User: The target is small ribosomal subunit protein uS15 from Picrophilus torridus.

Target sequence: MARMHTRKRGRSGSKRIEVRERPSWIQYSDDEIKEMIVKMRKQGMTKSMIGIRLRDQYAIPGTRPVLHMKLGQVLKENNLESDVPEDLQALIERYKRAMKHLSLNKHDMNNKRKAQLIMSKMLRLIRYYKRTSRLPQDWSLERVLQ

Starting antibody Fv, numbered sequentially along each chain: VH: QVQLQESGPGLVKPSETLSLTCTVSGFDPGFYSYHWVRQAPGKGLEWLGVIYGDEIPSYNTPFTSRLTISVDTSKNQFSLKLSSVTAADTAVYYCARYSFNMDVHWGQGTLVTVSS VL: EIVLTQSPDFQSVTPKEKVTITCRASQSVSKFLHWYQQKPDQSPKLLIKHASTLASGIPSRFSGSGSGTDFTLTINSLEAEDAATYYCQQTFSSPHTFGQGTKLEIK

Expert: All structures and binding changes here are computed predictions, not observations.

User: With H: and L: marking the antibody's heavy and light chains, and target residues unprefixed, what do H:aspartate 54 to lysine and L:phenylalanine 32 to histidine do?

Expert: Together they are predicted to boost binding greatly, and this mutant becomes the reference. L:Phe32 lies against Arg143 and Gln146, whereas L:His32 stays against Arg143 and hydrogen bonds to its backbone. Nearby, L:Ser93 switches its hydrogen bonding from Asp138 to Arg143. Neither H:Asp54 nor H:Lys54 has a stable contact, but the two mutations' contributions cannot be separated.

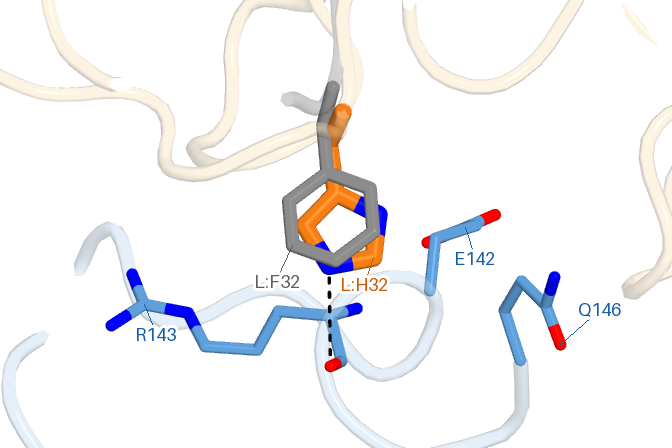
L:phenylalanine 32 to histidine, with the old side chain gray, the new one orange, and target residues Glu142, Arg143 and Gln146 blue. Each close-up shows one of several predicted models, with close polar atoms joined by dashes; some don't hold up in repeat predictions, and the text doesn't count them.

User: What about H:aspartate 28 to glutamate with H:glutamate 55 to isoleucine?

Expert: Predicted affinity decreases sharply. In the reference, H:Asp28 forms a salt bridge with Lys112 and a hydrogen bond to Gln116, while H:Glu55 has no consistent partner. A longer acid might misalign those bonds, but the mutant cannot be placed reliably, so the cause is uncertain.

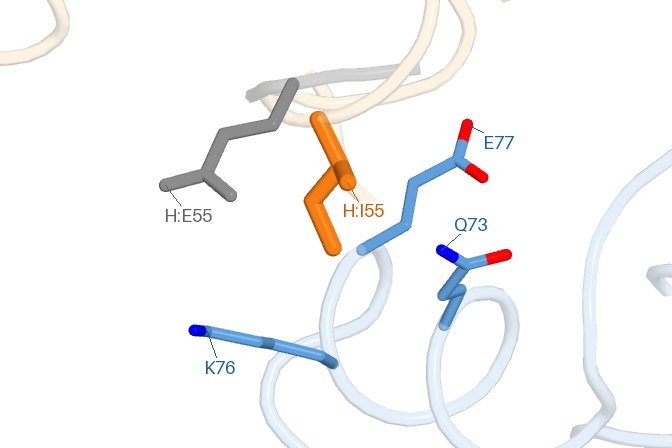
H:glutamate 55 to isoleucine near Gln73, Lys76 and Glu77, with the reference overlaid on the new pose.

User: And H:phenylalanine 31 to tyrosine with H:asparagine 101 to leucine?

Expert: This mutant is predicted to bind much more weakly. H:Phe31 nestles among Met99, Leu102, Lys112, Ala115 and Gln116, while H:Asn101 makes no lasting contact. Burying a hydroxyl in that largely nonpolar helical patch may be costly, though there is no dependable mutant structure to show it.

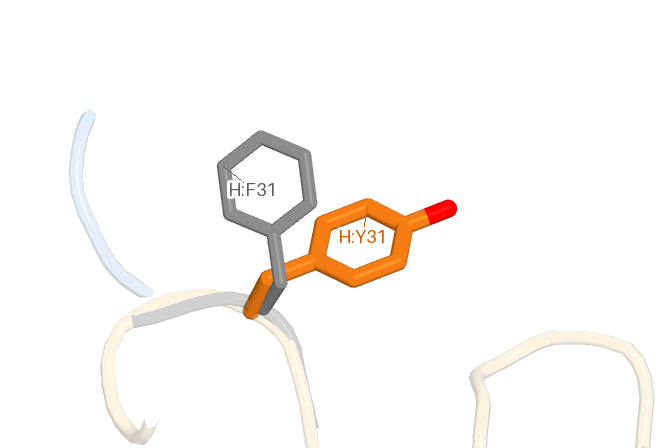
H:phenylalanine 31 to tyrosine, with the reference overlaid on the new pose.

User: How do H:tyrosine 52 to asparagine and H:phenylalanine 100 to serine fare?

Expert: They are expected to hurt badly, and the pose becomes uncertain. H:Tyr52 touches Leu123 and hydrogen bonds to Glu142, and H:Phe100 covers Met119, Leu141, Glu142 and Leu145. Small polar side chains probably cannot replace the hydrophobic surface of the two rings.

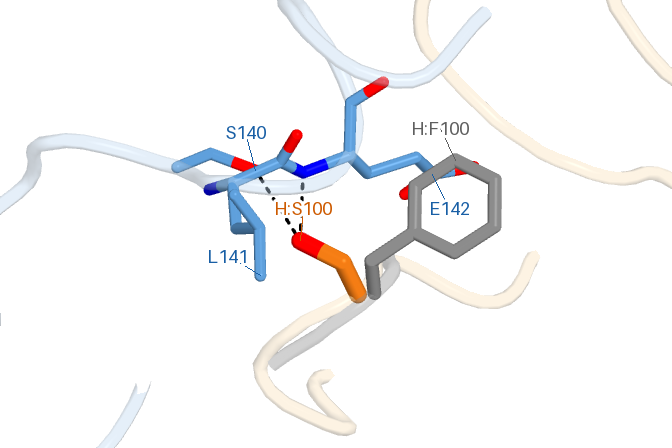
H:phenylalanine 100 to serine near Ser140, Leu141 and Glu142, with the reference overlaid on the new pose.

User: What happens with H:phenylalanine 31 to glutamate and H:isoleucine 56 to tyrosine?

Expert: The pair is computed to be highly unfavorable, with no trustworthy pose. Glutamate would bring a charge to where H:Phe31 meets Met99 and Leu102, and tyrosine might crowd Leu123, which H:Ile56 touches. Either could be responsible.

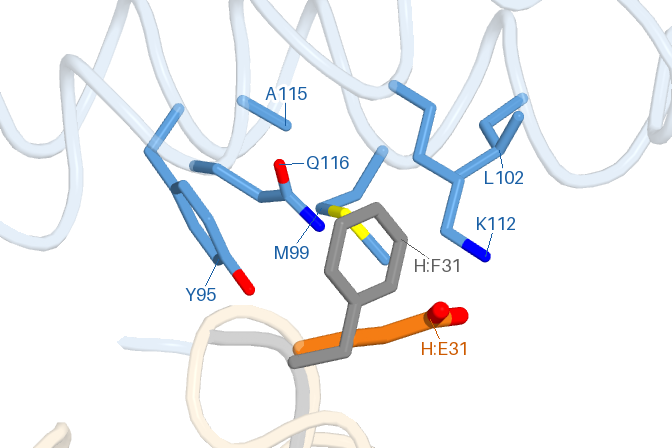
H:phenylalanine 31 to glutamate, with Tyr95, Met99, Leu102, Lys112, Ala115 and Gln116.

User: What about H:glycine 30 to serine with L:threonine 91 to leucine?

Expert: Predicted affinity increases, and both mutations join the reference. H:Gly30 only grazes the target, whereas H:Ser30 rests against Gln116 and hydrogen bonds through its backbone to Tyr95. L:Leu91 keeps threonine's backbone bond to Ser140 and its contact with Glu142. A closer fit may outweigh the loss of the bond between H:Asp28 and Gln116, though neither mutation is tested alone.

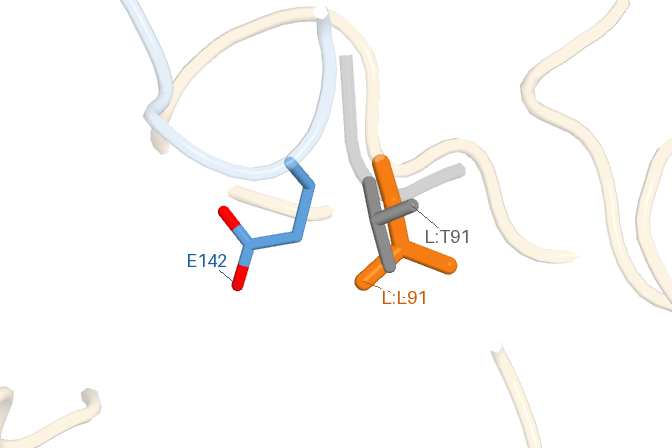
L:threonine 91 to leucine beside Glu142.

User: And L:leucine 91 back to threonine, with L:histidine 96 to arginine?

Expert: This is predicted to diminish binding greatly. L:Thr91 retains the backbone bond to Ser140 but loses leucine's contact with Glu142. L:Arg96 trades histidine's hydrogen bond to Ser140 for a salt bridge with Glu142. Farther away, H:Ser30 loses its bond to Tyr95 and H:Phe31 leaves Leu102, suggesting that the antibody shifts.

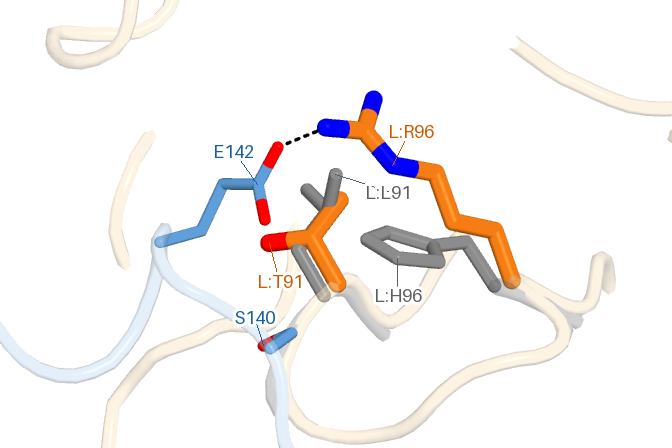
L:leucine 91 to threonine and L:histidine 96 to arginine, with Ser140 and Glu142.

User: What does H:glutamate 55 to isoleucine do alone?

Expert: It is expected to hurt severely. In the current reference, H:Glu55 hydrogen bonds through its backbone to Arg127. Isoleucine could make that bond too, so the acid's charge may be what matters, although the mutant's placement is unreliable. This mutation could also account for the earlier result with H:Glu28.

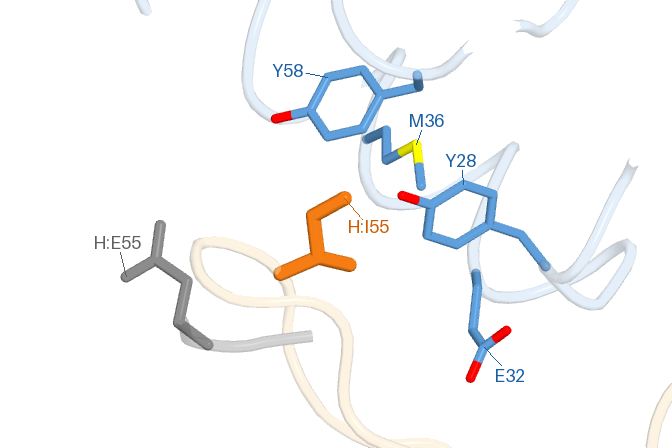
H:glutamate 55 to isoleucine near Tyr28, Glu32, Met36 and Tyr58, with the reference overlaid on the new pose.

User: And L:histidine 96 to arginine alone?

Expert: Predicted affinity decreases steeply. Arginine again gains the Glu142 salt bridge and gives up the Ser140 hydrogen bond, and the same heavy-chain contacts with Tyr95 and Leu102 disappear. Accommodating the long side chain seems to cost more than the charge pair repays.

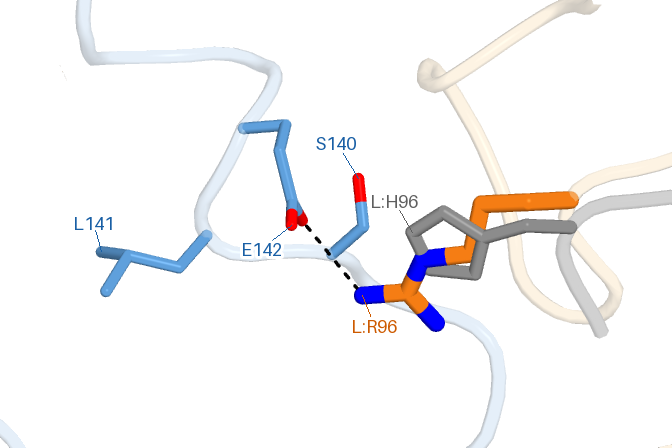
L:histidine 96 to arginine beside Ser140, Leu141 and Glu142.

User: How about H:phenylalanine 31 to leucine with H:serine 33 to asparagine?

Expert: The mutant is predicted to bind far more weakly and has no well-defined pose. Leucine may underfill the patch that H:Phe31 occupies, or asparagine may crowd Glu142, which H:Ser33 just brushes. All three replacements of H:Phe31 fare poorly, but each has a companion mutation.

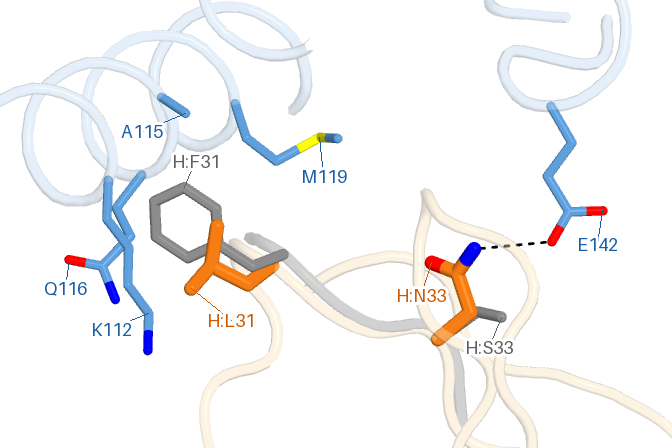
H:phenylalanine 31 to leucine and H:serine 33 to asparagine near Lys112, Gln116, Met119 and Glu142, with the reference overlaid on the new pose.

User: What does L:histidine 32 to arginine do?

Expert: Predicted affinity is about unchanged, so the reference stays. Arginine keeps histidine's contact with Arg143 and adds hydrogen bonds to the backbones of Glu142, Arg143 and Leu145. Heavy-chain contacts lost at Tyr95, Leu141 and Arg127 may cancel that gain.

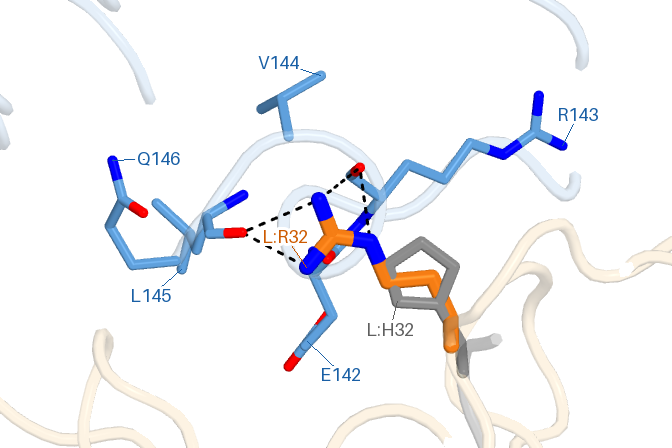
L:histidine 32 to arginine beside Glu142 through Gln146.

User: And H:serine 30 to phenylalanine with H:asparagine 101 to glycine?

Expert: The pair is computed to be roughly neutral and is not kept. H:Phe30 lacks serine's bond to Tyr95 but spreads over Gln116, Ser120 and Leu123, while H:Gly101 only skims Glu142. H:Phe31 loses Lys112, Ala115 and Gln116, so the neighboring rings may compete for room.

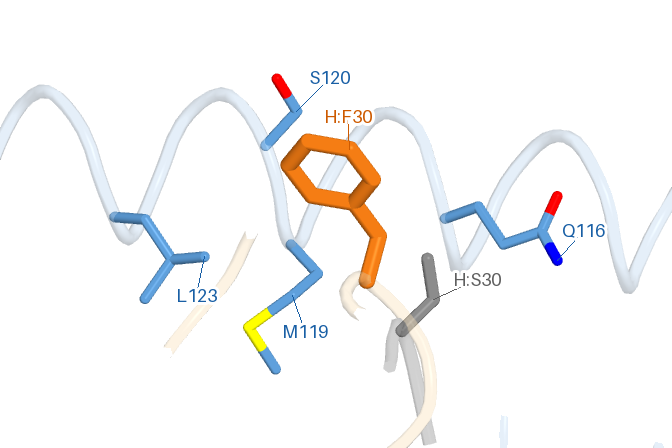
H:serine 30 to phenylalanine, with Gln116, Met119, Ser120 and Leu123.

User: What about L:histidine 50 to serine?

Expert: It is expected to make little difference, and the reference stands. Serine turns a glancing contact with Gln146 into a hydrogen bond, and H:Phe100 gains a backbone bond there. Bonds to this terminal residue may do little more than replace bonds to water.

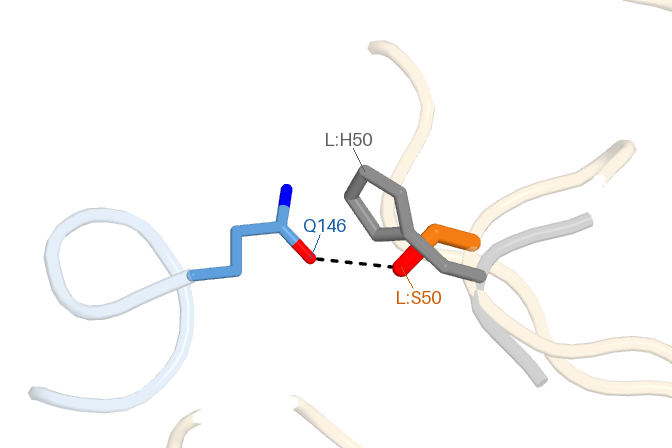
L:histidine 50 to serine beside Gln146.

User: How does L:histidine 32 to asparagine fare?

Expert: This mutant is predicted to bind slightly more tightly and becomes the reference. Histidine's packing against Arg143 gives way to a hydrogen bond with the Glu142 backbone, and the L:Phe92 backbone gains a bond to Ser140. A compact amide may suit this spot, though arginine bonds to the same backbone without benefit, so the contacts do not fully explain the gain.

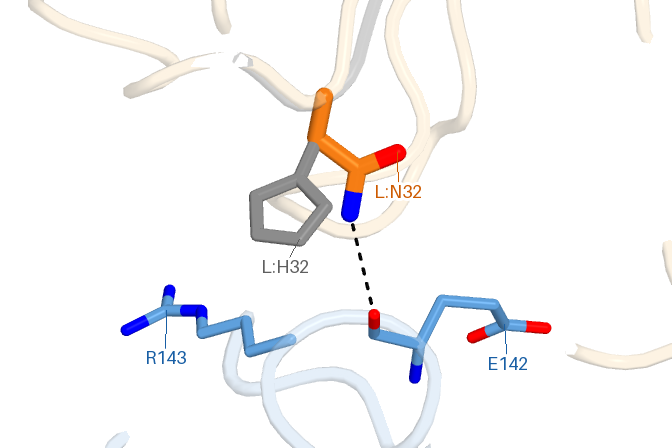
L:histidine 32 to asparagine beside Glu142 and Arg143.

User: What about L:serine 93 to tyrosine with L:histidine 96 to asparagine?

Expert: They are predicted to diminish binding. L:Tyr93 still lies against Asp138 but lacks serine's hydrogen bond to Arg143, and L:Asn96 loses histidine's faint contacts with Ser140 and Glu142. H:Ile56 also parts from Arg127. Any of these losses could contribute.

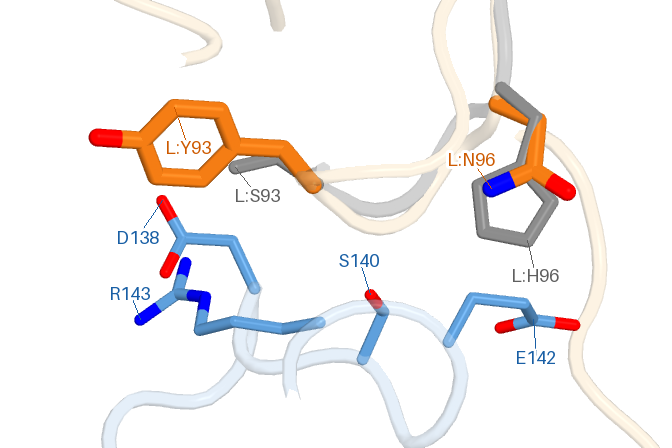
L:serine 93 to tyrosine and L:histidine 96 to asparagine, with Asp138, Ser140, Glu142 and Arg143.

User: And H:tyrosine 52 to asparagine with H:isoleucine 56 to tyrosine?

Expert: The combination is computed to be strongly unfavorable, leaving no convincing pose. Both original residues touch Leu123, with H:Tyr52 also bonding to Glu142 and H:Ile56 reaching Arg127. Both mutants carrying H:Asn52 fare badly, which suggests that the ring matters without isolating its effect.

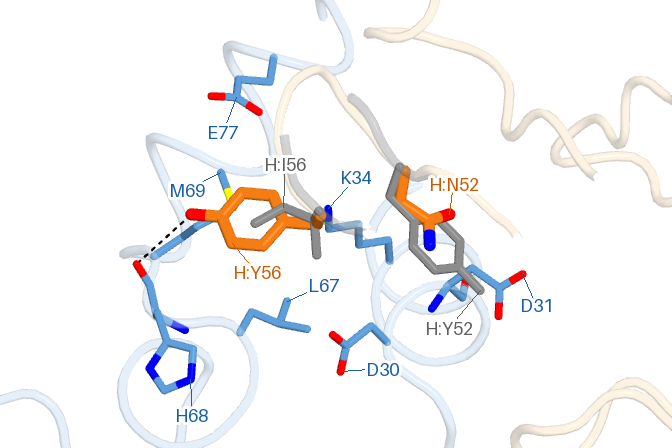
H:tyrosine 52 to asparagine and H:isoleucine 56 to tyrosine near Asp30, Lys34, His68 and Glu77, with the reference overlaid on the new pose.

User: Which design comes out best, and what does this target want?

Expert: The best carries H:Ser30, H:Lys54, L:Asn32 and L:Leu91, and is predicted to bind much more tightly than the start.

Its sequence: VH: QVQLQESGPGLVKPSETLSLTCTVSGFDPSFYSYHWVRQAPGKGLEWLGVIYGKEIPSYNTPFTSRLTISVDTSKNQFSLKLSSVTAADTAVYYCARYSFNMDVHWGQGTLVTVSS VL: EIVLTQSPDFQSVTPKEKVTITCRASQSVSKNLHWYQQKPDQSPKLLIKHASTLASGIPSRFSGSGSGTDFTLTINSLEAEDAATYYCQQLFSSPHTFGQGTKLEIK

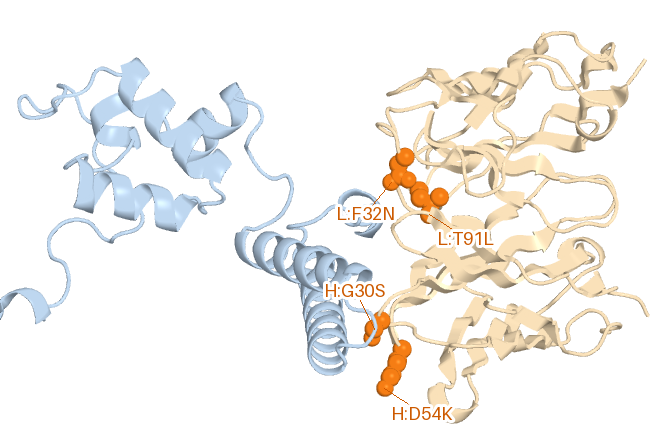
The whole final complex, with the target pale blue, the antibody pale orange and side chains that differ from the start as orange spheres.

On the target's helices, the predictions favor aromatic and hydrophobic side chains: H:Phe31 against Met99, Leu102 and Ala115, H:Phe100 against Met119 and Leu141, and H:Tyr52 and H:Ile56 against Leu123. Around these, they favor keeping the acids H:Asp28 near Lys112 and H:Glu55 near Arg127.

Along Asp138 to Arg143, they favor hydrogen bonds from the backbones of L:Leu91, L:Phe92 and L:Ser94 and from the small polar side chains of L:Asn32 and L:Ser93.

Single mutations argue against H:Ile55 and L:Arg96, and paired ones argue, less conclusively, against replacing the three heavy-chain aromatics. An added hydrogen bond or salt bridge is not expected to help reliably, especially when contacts elsewhere are lost.